# Reading a minibinder's interface with a Clostridium Clp protease, mutant by mutant

The target is the ATP-dependent Clp protease proteolytic subunit from Clostridium: MNIMEMEQVSANQGRIYLNGVVNEEMAVAVSYYANKIIENNKSYDSLGMKDKKIKTVTLLINSYGGSVIHGNAIIGNIKRLQKHKIKVIGVVESIAYSMAFDIIIHCDERIGYGLSQYLLHQTSFGQGGELKEFEREVEFQKKLWEKSADYYAKLTKIPRERINEIYDRKENFFFDAETALELGVIDKIMC

The starting design is a 65-residue minibinder: RDELIRALERVLQASARRAAELARERYRNQSSASGSSAANAPIDREMRAVFEIIRIVQLMLALLR

Co-folded model of the target and the binder:
């Protein structure tokens, strides 16, 4: 059995590996397995087999971030699992940077290994073309940041003033597992 | 068996530390130069390898635990 087949078996059992870049492939995989678990649970309900339902999904997150759009799709599927009464546990073994940071904080239970590291920073964007298009893109990106900042303040203990400071200064705020625990980014350190 | 689990845990820890080092450098290059994809190509290549090691070790630990 090859590595991909082993990952498929794990994912079907509710353990999904989110390694590397947040991209379309990662988002599609999360969507596929979330849907499959939800549908299987519905079948188990109709068959009177509630003991076979998957009630917990674990996301093993080891990512330096990537696409905001696909990261938001992953977060949407986390919320979808939660709506179907499936607890989502996020585990960071190495890194949760940028969009991976956004993903971990939406999990119900958040665990970091002792050497895990985190990055919170503002999103970057590139824009070419005409001035009016640039102005509209800037306005849109500001709104997206405000929504992200609202989530950071709601889902962690990071003060809103600190979140605003990180944005205003274009700070790359790197921090370790102990600081992540203090800031409520993770709930538990697993040594 | 316990010796193998401990060895794999040490590999995971070392790989996690290396992934963090590479990711920090990647972000440093991004902030210091536009069009930094050439500077990040070796970093991205090594990071893919490190994440492959993490992937293998994760699956082995899942089987052993």
């Amino acid at each position: 059995m090859n590595i991909m087949e082993m990952e498929q078996v794990s994912a079907n059992q509710g353990r999904i590996y989110l390694n590397g870049v947040v991209n379309e492939e990662m988002a599609v995989a999360v969507s596929y397995y979330a849907n499959k678990i939800i549908e299987n649970n519905k079948s188990y309900d109709s068959l009177g087999m509630k003991d076979k339902k998957i009630k917990t999904v674990t996301l093993l997150i080891n990512s330096y971030g990537g696409s905001v759009i696909h990261g938001n799709a992953i977060i949407g599927n986390i919320k979808r699992l939660q709506k179907h009464k499936i607890k989502v546990i996020g585990v960071v073994e190495s890194i949760a940077y940028s969009m991976a940071f956004d993903i971990i904080i939406h999990c119900d239970e958040r665990i970091g290994y002792g050497l895990s590291q985190y990055l919170l920073h503002q999103t970057s964007f590139g824009q070419g073309g005409e001035l009016k298009e640039f102005e509209r893109e800037v306005e849109f990106q500001k709104k997206l940041w405000e929504k992200s900042a609202d989530y950071y303040a709601k889902l962690t203990k990071i003060p809103r003033e600190r979140i605003n400071e990180i944005y205003d200064r274009k700070e790359n705020f790197f921090f370790d597992a102990e600081t992540a625990l203090e800031l409520g980014v993770i709930d538990k350190i697993m040594c | 068996r316990d010796e193998l689990i401990r060895a794999l845990e040490r590999v995971l820890q070392a790989s996690a530390r290396r992934a963090a080092e590479l990711a920090r450098e990647r972000y440093r290059n991004q902030s210091s130069a536009s069009g930094s994809s050439a500077a990040n190509a070796p970093i991205d290549r090594e990071m893919r390898a490190v994440f492959e090691i993490i992937r293998i070790v994760q699956l082995m630990l899942a089987l052993l635990r």

The binder lays two helices against the target. The first runs past the target's Tyr113, Leu115, Ser94, Gln117 and Tyr97 toward Phe174 and Tyr64. The second reaches from the target's Tyr64 across Asn19 and Tyr17 to a helix bearing Ile3, Met6 and Glu7. Every structure and every change in binding described here is computed, with nothing measured at the bench.

## 1. R55F

Q: Arg55, in the binder's second helix, lies against the target's Ile3 and Glu7 and forms a salt bridge with the latter. Should we prioritize R55F when choosing binders to make?

A: There is no particular reason to: predicted binding is about the same, and Arg55 stays. Phenylalanine gives up the salt bridge but rests on the target's Ile3, Glu7 and Tyr17. The added packing may offset the loss, or the bridge may be worth little.

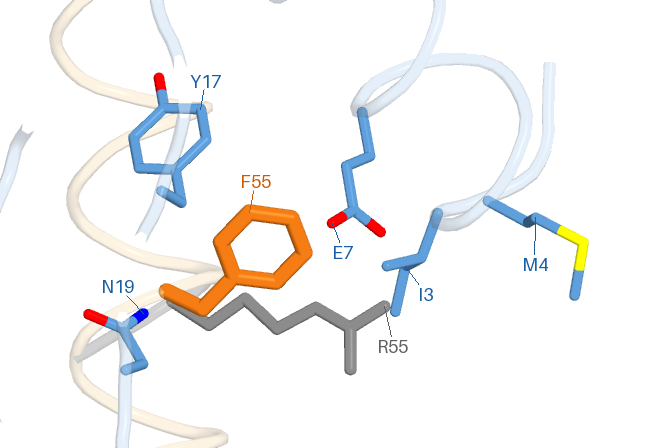
R55F near the target's Ile3, Glu7 and Tyr17, with the old side chain gray, the new one orange and target residues blue. Throughout, dashed lines are the polar contacts of just the one model drawn; the text follows the consensus of the predictions, so the two can differ.

## 2. Q13R

Q: Gln13, in the binder's first helix, leans on the target's Leu115. Is Q13R a gain-of-affinity mutation?

A: No, predicted affinity is essentially unchanged, so Gln13 remains. Arginine meets the same leucine, presumably through the hydrocarbon part of its side chain, and its charge finds no partner.

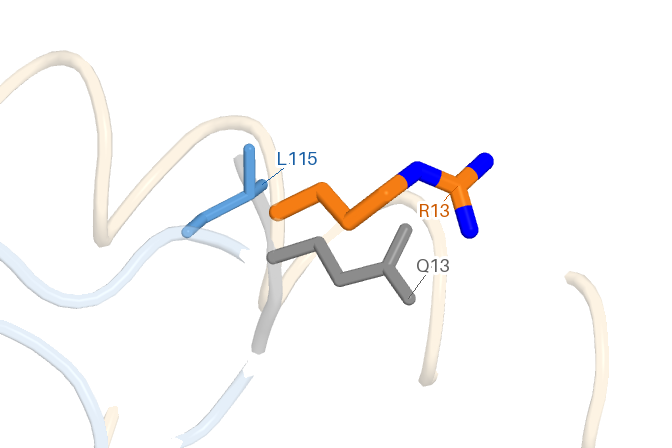
Q13R beside the target's Leu115.

## 3. E52S

Q: Glu52, in the binder's second helix, only grazes the target's Ile3. Is binding diminished in the E52S mutant?

A: No, modelled binding is about level, and the running best stands. Serine makes no lasting contact with the target, which suggests that the glutamate contributes little.

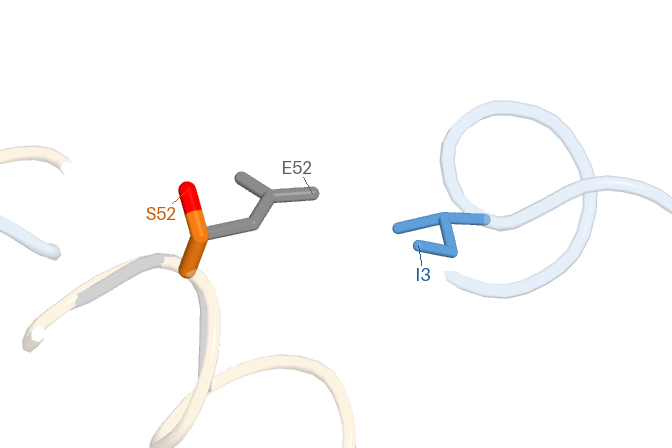
E52S and the target's Ile3.

## 4. A19L

Q: Ala19, in the binder's first helix, just reaches the target's Ser94 and Ile95. How does A19L rate as a change to binding?

A: Beneficial, the prediction says, and this mutant becomes the running best. Leucine settles against the target's Ile95, probably burying nonpolar surface that alanine is too short to cover. The gain comes even though the binder's Phe51 loses its packing on Ile95, and its Gln13 loosens from the target's Leu115.

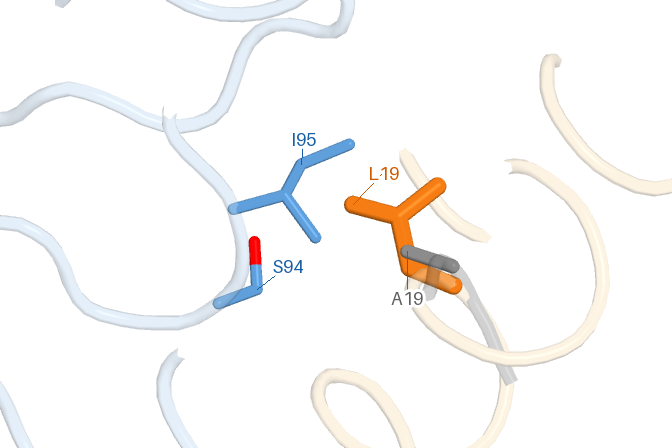
A19L next to the target's Ser94 and Ile95.

## 5. L12H

Q: In the running best, Leu12 of the first helix only brushes the target's Glu93 and Tyr113. Is the binder worse after L12H?

A: No, it is predicted to bind better, and His12 is carried forward. Histidine lies against both target residues and hydrogen-bonds to Glu93. A polar ring likely suits this spot because it can pair with a carboxylate, which leucine cannot do.

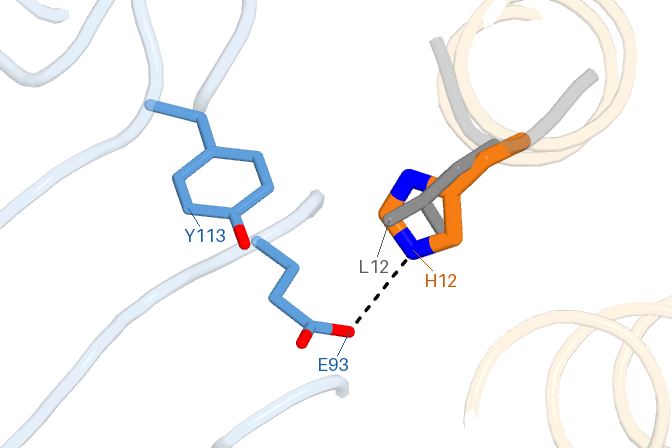
L12H with the target's Glu93 and Tyr113.

## 6. L19Q

Q: The binder's Leu19 rests on the target's Ile95. Should L19Q go to the front of the queue?

A: No, move it to the back: predicted binding falls sharply, and Leu19 stays. The mutant cannot be placed on the target with confidence, so there are no new contacts to read. A polar amide is plausibly a poor neighbor for isoleucine.

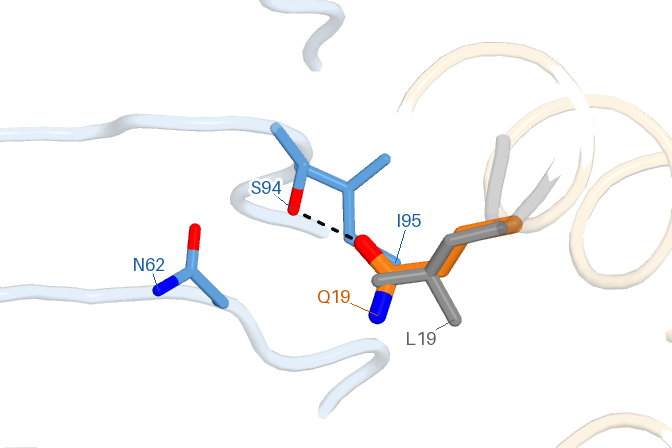
L19Q near the target's Asn62, Ser94 and Ile95.

## 7. M47K

Q: Met47, in the binder's second helix, sits against the target's Tyr64. Does M47K gain affinity?

A: No, it greatly reduces predicted affinity, and Met47 is retained. No reliable bound arrangement emerges, so any explanation is tentative. Lysine is long and flexible like methionine, but its charged tip may be costly to shield from water beside the ring.

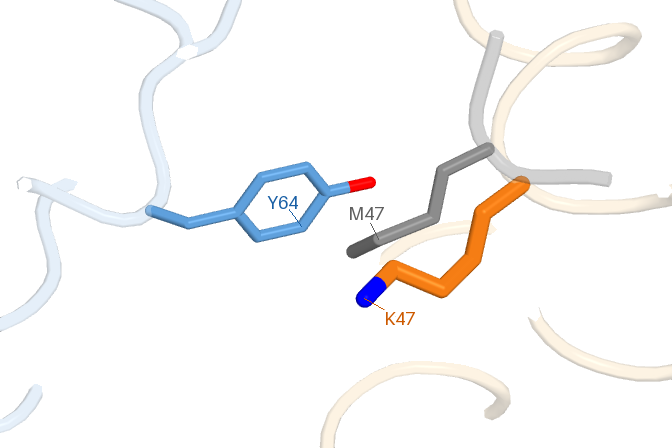
M47K beside the target's Tyr64.

## 8. Q13E

Q: The binder's Gln13 now makes only glancing contact with the target's Leu115. Does Q13E diminish binding?

A: No, computed binding is undiminished but no better, and Gln13 is kept. Glutamate packs against Leu115, as arginine does. With positive, neutral and negative side chains faring alike, this position seems indifferent to charge.

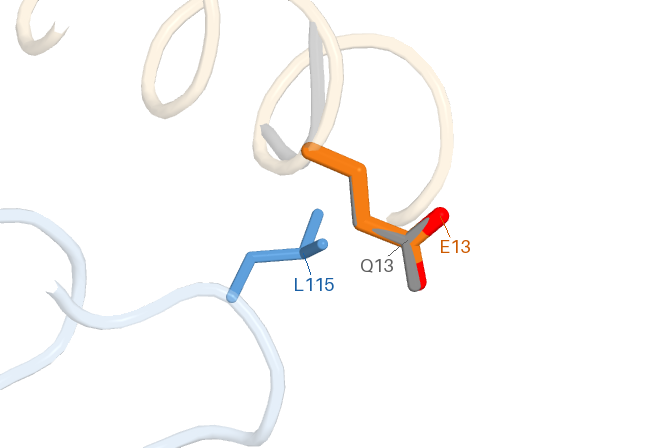
Q13E next to the target's Leu115.

## 9. R55T

Q: The binder's Arg55 still holds its salt bridge to the target's Glu7. How would you rate R55T?

A: Most likely beneficial: predicted binding improves, and Thr55 joins the running best. Threonine packs on Glu7 and hydrogen-bonds to the target's Asn19. Since both phenylalanine and threonine do without the salt bridge, it looks dispensable, and the new hydrogen bond may be what sets threonine apart.

Other contacts shift too. The binder's Ala16 gains a backbone hydrogen bond to the target's Ser94, while the binder's Ser31, Phe51 and Leu59 let go of the target's Asn172, Asn62 and Ile3, respectively.

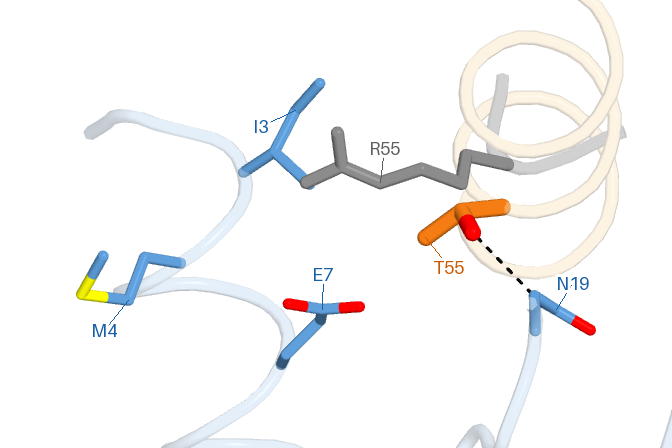
R55T among the target's Ile3, Glu7 and Asn19.

## 10. R24V

Q: Arg24, in the binder's first helix, lies along the target's Tyr97 and Phe174. Is the R24V mutant a worse binder than the running best?

A: Yes, it is predicted to bind worse, so Arg24 stays. Valine only skims the target's Tyr97, Gln117 and Phe174, and a restored hydrogen bond from the binder's Ser31 to the target's Asn172 does not compensate. Valine is probably too short to cover the rings, and it is also less at home in a helix.

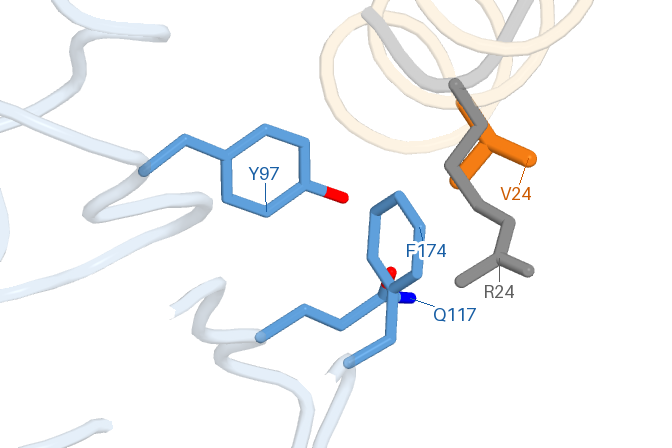
R24V facing the target's Tyr97, Gln117 and Phe174.

## 11. A20I

Q: Ala20, in the binder's first helix, lightly touches the target's Ser94, Ile95, Tyr97 and Gln117. Does A20I deserve priority?

A: Not especially: predicted binding holds steady, and the running best keeps Ala20. Isoleucine packs on the target's Ile95 and Gln117, and the binder's Arg17 and Phe51 pick up the target's Leu115 and Asn62. However, the backbone hydrogen bond from the binder's Ala16 to the target's Ser94 is lost, so gains and losses may cancel.

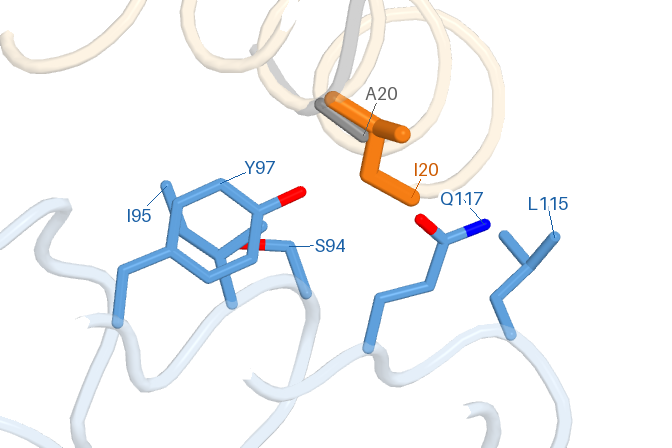
A20I with the target's Ser94, Ile95, Tyr97, Leu115 and Gln117.

## 12. A16L

Q: Ala16, in the binder's first helix, sits on the target's Ser94 and shares a backbone hydrogen bond with it. Is A16L a gain-of-affinity mutation?

A: Yes, modelled affinity improves, and Leu16 is adopted. Leucine keeps the hydrogen bond and spreads over the target's Glu93, Ser94 and Tyr113, while the binder's Leu19 reaches the target's Asn62. Filling this space apparently outweighs the packing lost by the binder's His12 on Glu93 and Tyr113, and by its Gln58 on Glu93.

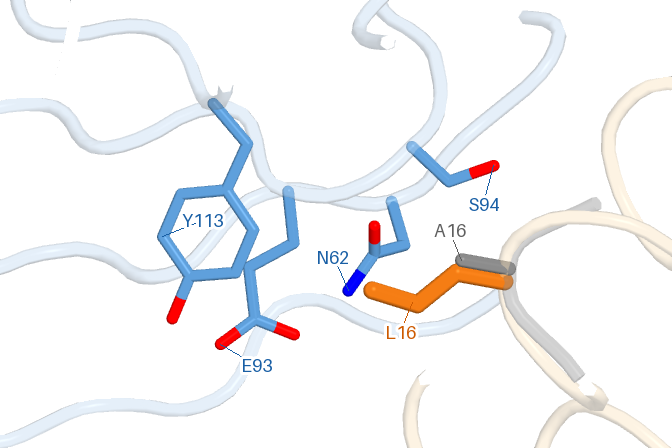
A16L near the target's Glu93, Ser94 and Tyr113.

## 13. A20I, R26Y, D44E and E52R

Q: The binder's Ala20 has light contacts around the target's Ser94 and Gln117. Its Arg26 rests on the target's Tyr64, Asp44 grazes that ring, and Glu52 has no consistent partner. Is binding diminished when A20I, R26Y, D44E and E52R come together?

A: No, it is predicted to be enhanced, and all four enter the running best. Ile20 packs on the target's Ser94, Leu115 and Gln117, and Tyr26 lies against Tyr64. Glu44 still only grazes that ring, Arg52 stays clear of the target, and the binder's Leu16 loses its backbone hydrogen bond to Ser94.

The paired tyrosines are an appealing explanation, but no single mutation can take the credit. A20I alone makes little difference in mutant 11, though that design lacks Leu16.

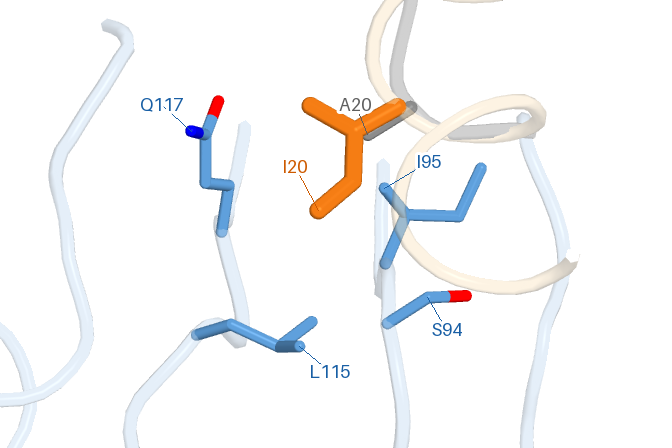
A20I with the target's Ser94, Ile95, Leu115 and Gln117.

## 14. Y27F

Q: Tyr27, in the binder's first helix, nestles among the target's Tyr64, Tyr97, Leu119, His121 and Phe174, and hydrogen-bonds to the backbone of Tyr64. What rating does Y27F earn?

A: Neutral, most likely: predicted binding hardly moves, and Tyr27 stays. Phenylalanine loses the hydrogen bond but keeps all the same neighbors, and the binder's Leu59 regains the target's Ile3. The ring appears to matter more than its hydroxyl.

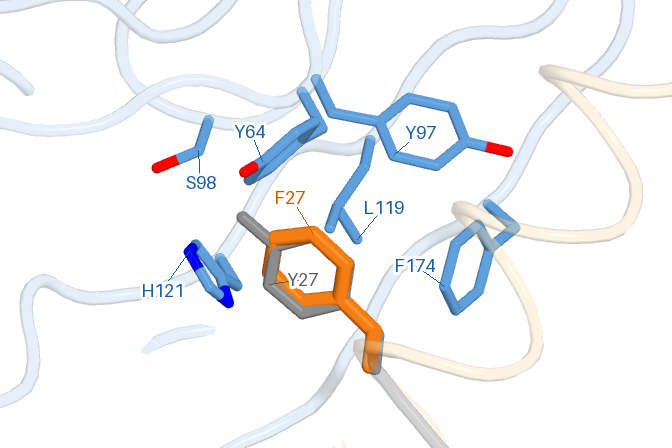
Y27F among the target's Tyr64, Tyr97, Leu119, His121 and Phe174.

## 15. R24G, Y26E, R48E and F51T

Q: The binder's Arg24 leans on the target's Phe174 and its Tyr26 on Tyr64. Its Arg48 has no stable contact, while its Phe51 covers the target's Asn19, Gly20 and Tyr64. Is the binder worse after R24G, Y26E, R48E and F51T?

A: Yes, it is expected to bind worse, and none of the four is kept. Gly24 and Glu26 lose touch with the target, Glu48 just brushes Tyr64, and Thr51 retains only Asn19 and Gly20. The binder's Tyr27 also loses its packing and hydrogen bond with Tyr64, although Leu19 now reaches that ring.

Uncovering the target's aromatic residues is a likely cause, and glycine may weaken the helix, but the blame cannot be divided among the mutations.

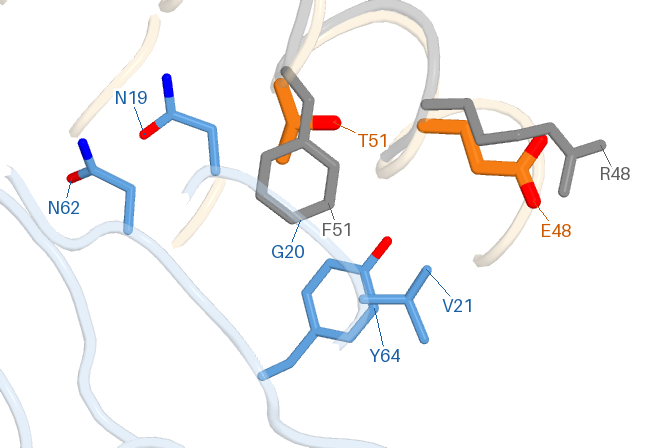
F51T and R48E near the target's Asn19, Gly20 and Tyr64.

## 16. L19Q

Q: With larger neighbors now at positions 16 and 20, the binder's Leu19 still rests on the target's Ile95. Should we prioritize L19Q in this setting?

A: No, predicted binding falls, and Leu19 stays. The drop is smaller than in mutant 6, perhaps because the surrounding interface offers more support. Glutamine makes only faint contact with the target's Ser94 and Ile95. Together with the alanine result, this suggests a need for both reach and nonpolar character.

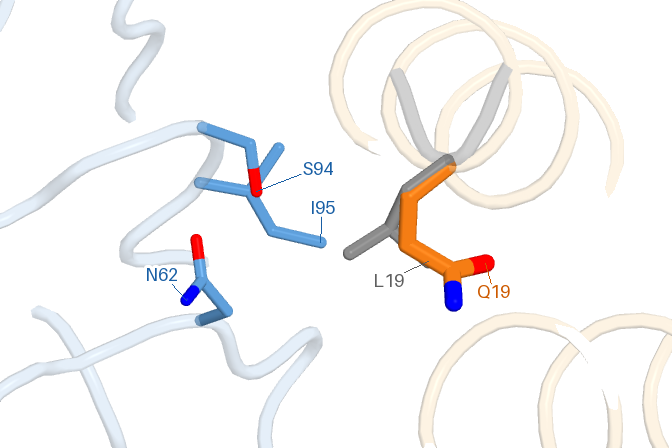
L19Q beside the target's Asn62, Ser94 and Ile95.

## What this target wants from a binder

The best design overall is mutant 13, which carries L12H, A16L, A19L, A20I, R26Y, D44E, E52R and R55T. It is predicted to bind far better than the start, with a confidently modelled interface.

Its sequence is: RDELIRALERVHQASLRRLIELAREYYRNQSSASGSSAANAPIEREMRAVFRIITIVQLMLALLR

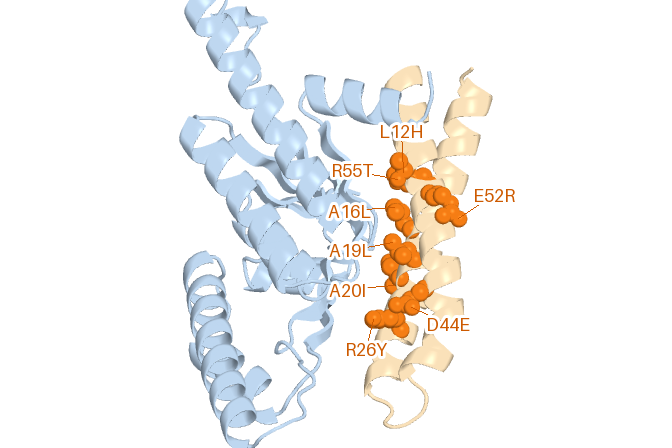
The whole final complex, with the target pale blue, the binder pale orange and side chains that differ from the start as orange spheres.

On the binder's first helix, the predictions favor leucine at 16 over the target's Ser94 and Tyr113, leucine at 19 against Ile95, and histidine at 12 to hydrogen-bond with Glu93. They favor arginine's reach at 24, toward the target's Phe174, and accept either tyrosine or phenylalanine at 27. Binder residues Ile20 and Tyr26 fit well but show a gain only as part of a group.

On the second helix, the predictions favor methionine at 47 against the target's Tyr64, and a small hydrogen-bonding threonine at 55 beside Asn19. The binder's Phe51 also covers Tyr64, while its Ile56, Gln58 and Leu59 meet the target's Ile3, Tyr17 and Met6, though none of these is tested alone.

Binder positions 13 and 52 appear tolerant. The predictions argue against glutamine at 19, lysine at 47, a short side chain at 24, and combinations that strip the packing from around the target's Tyr64.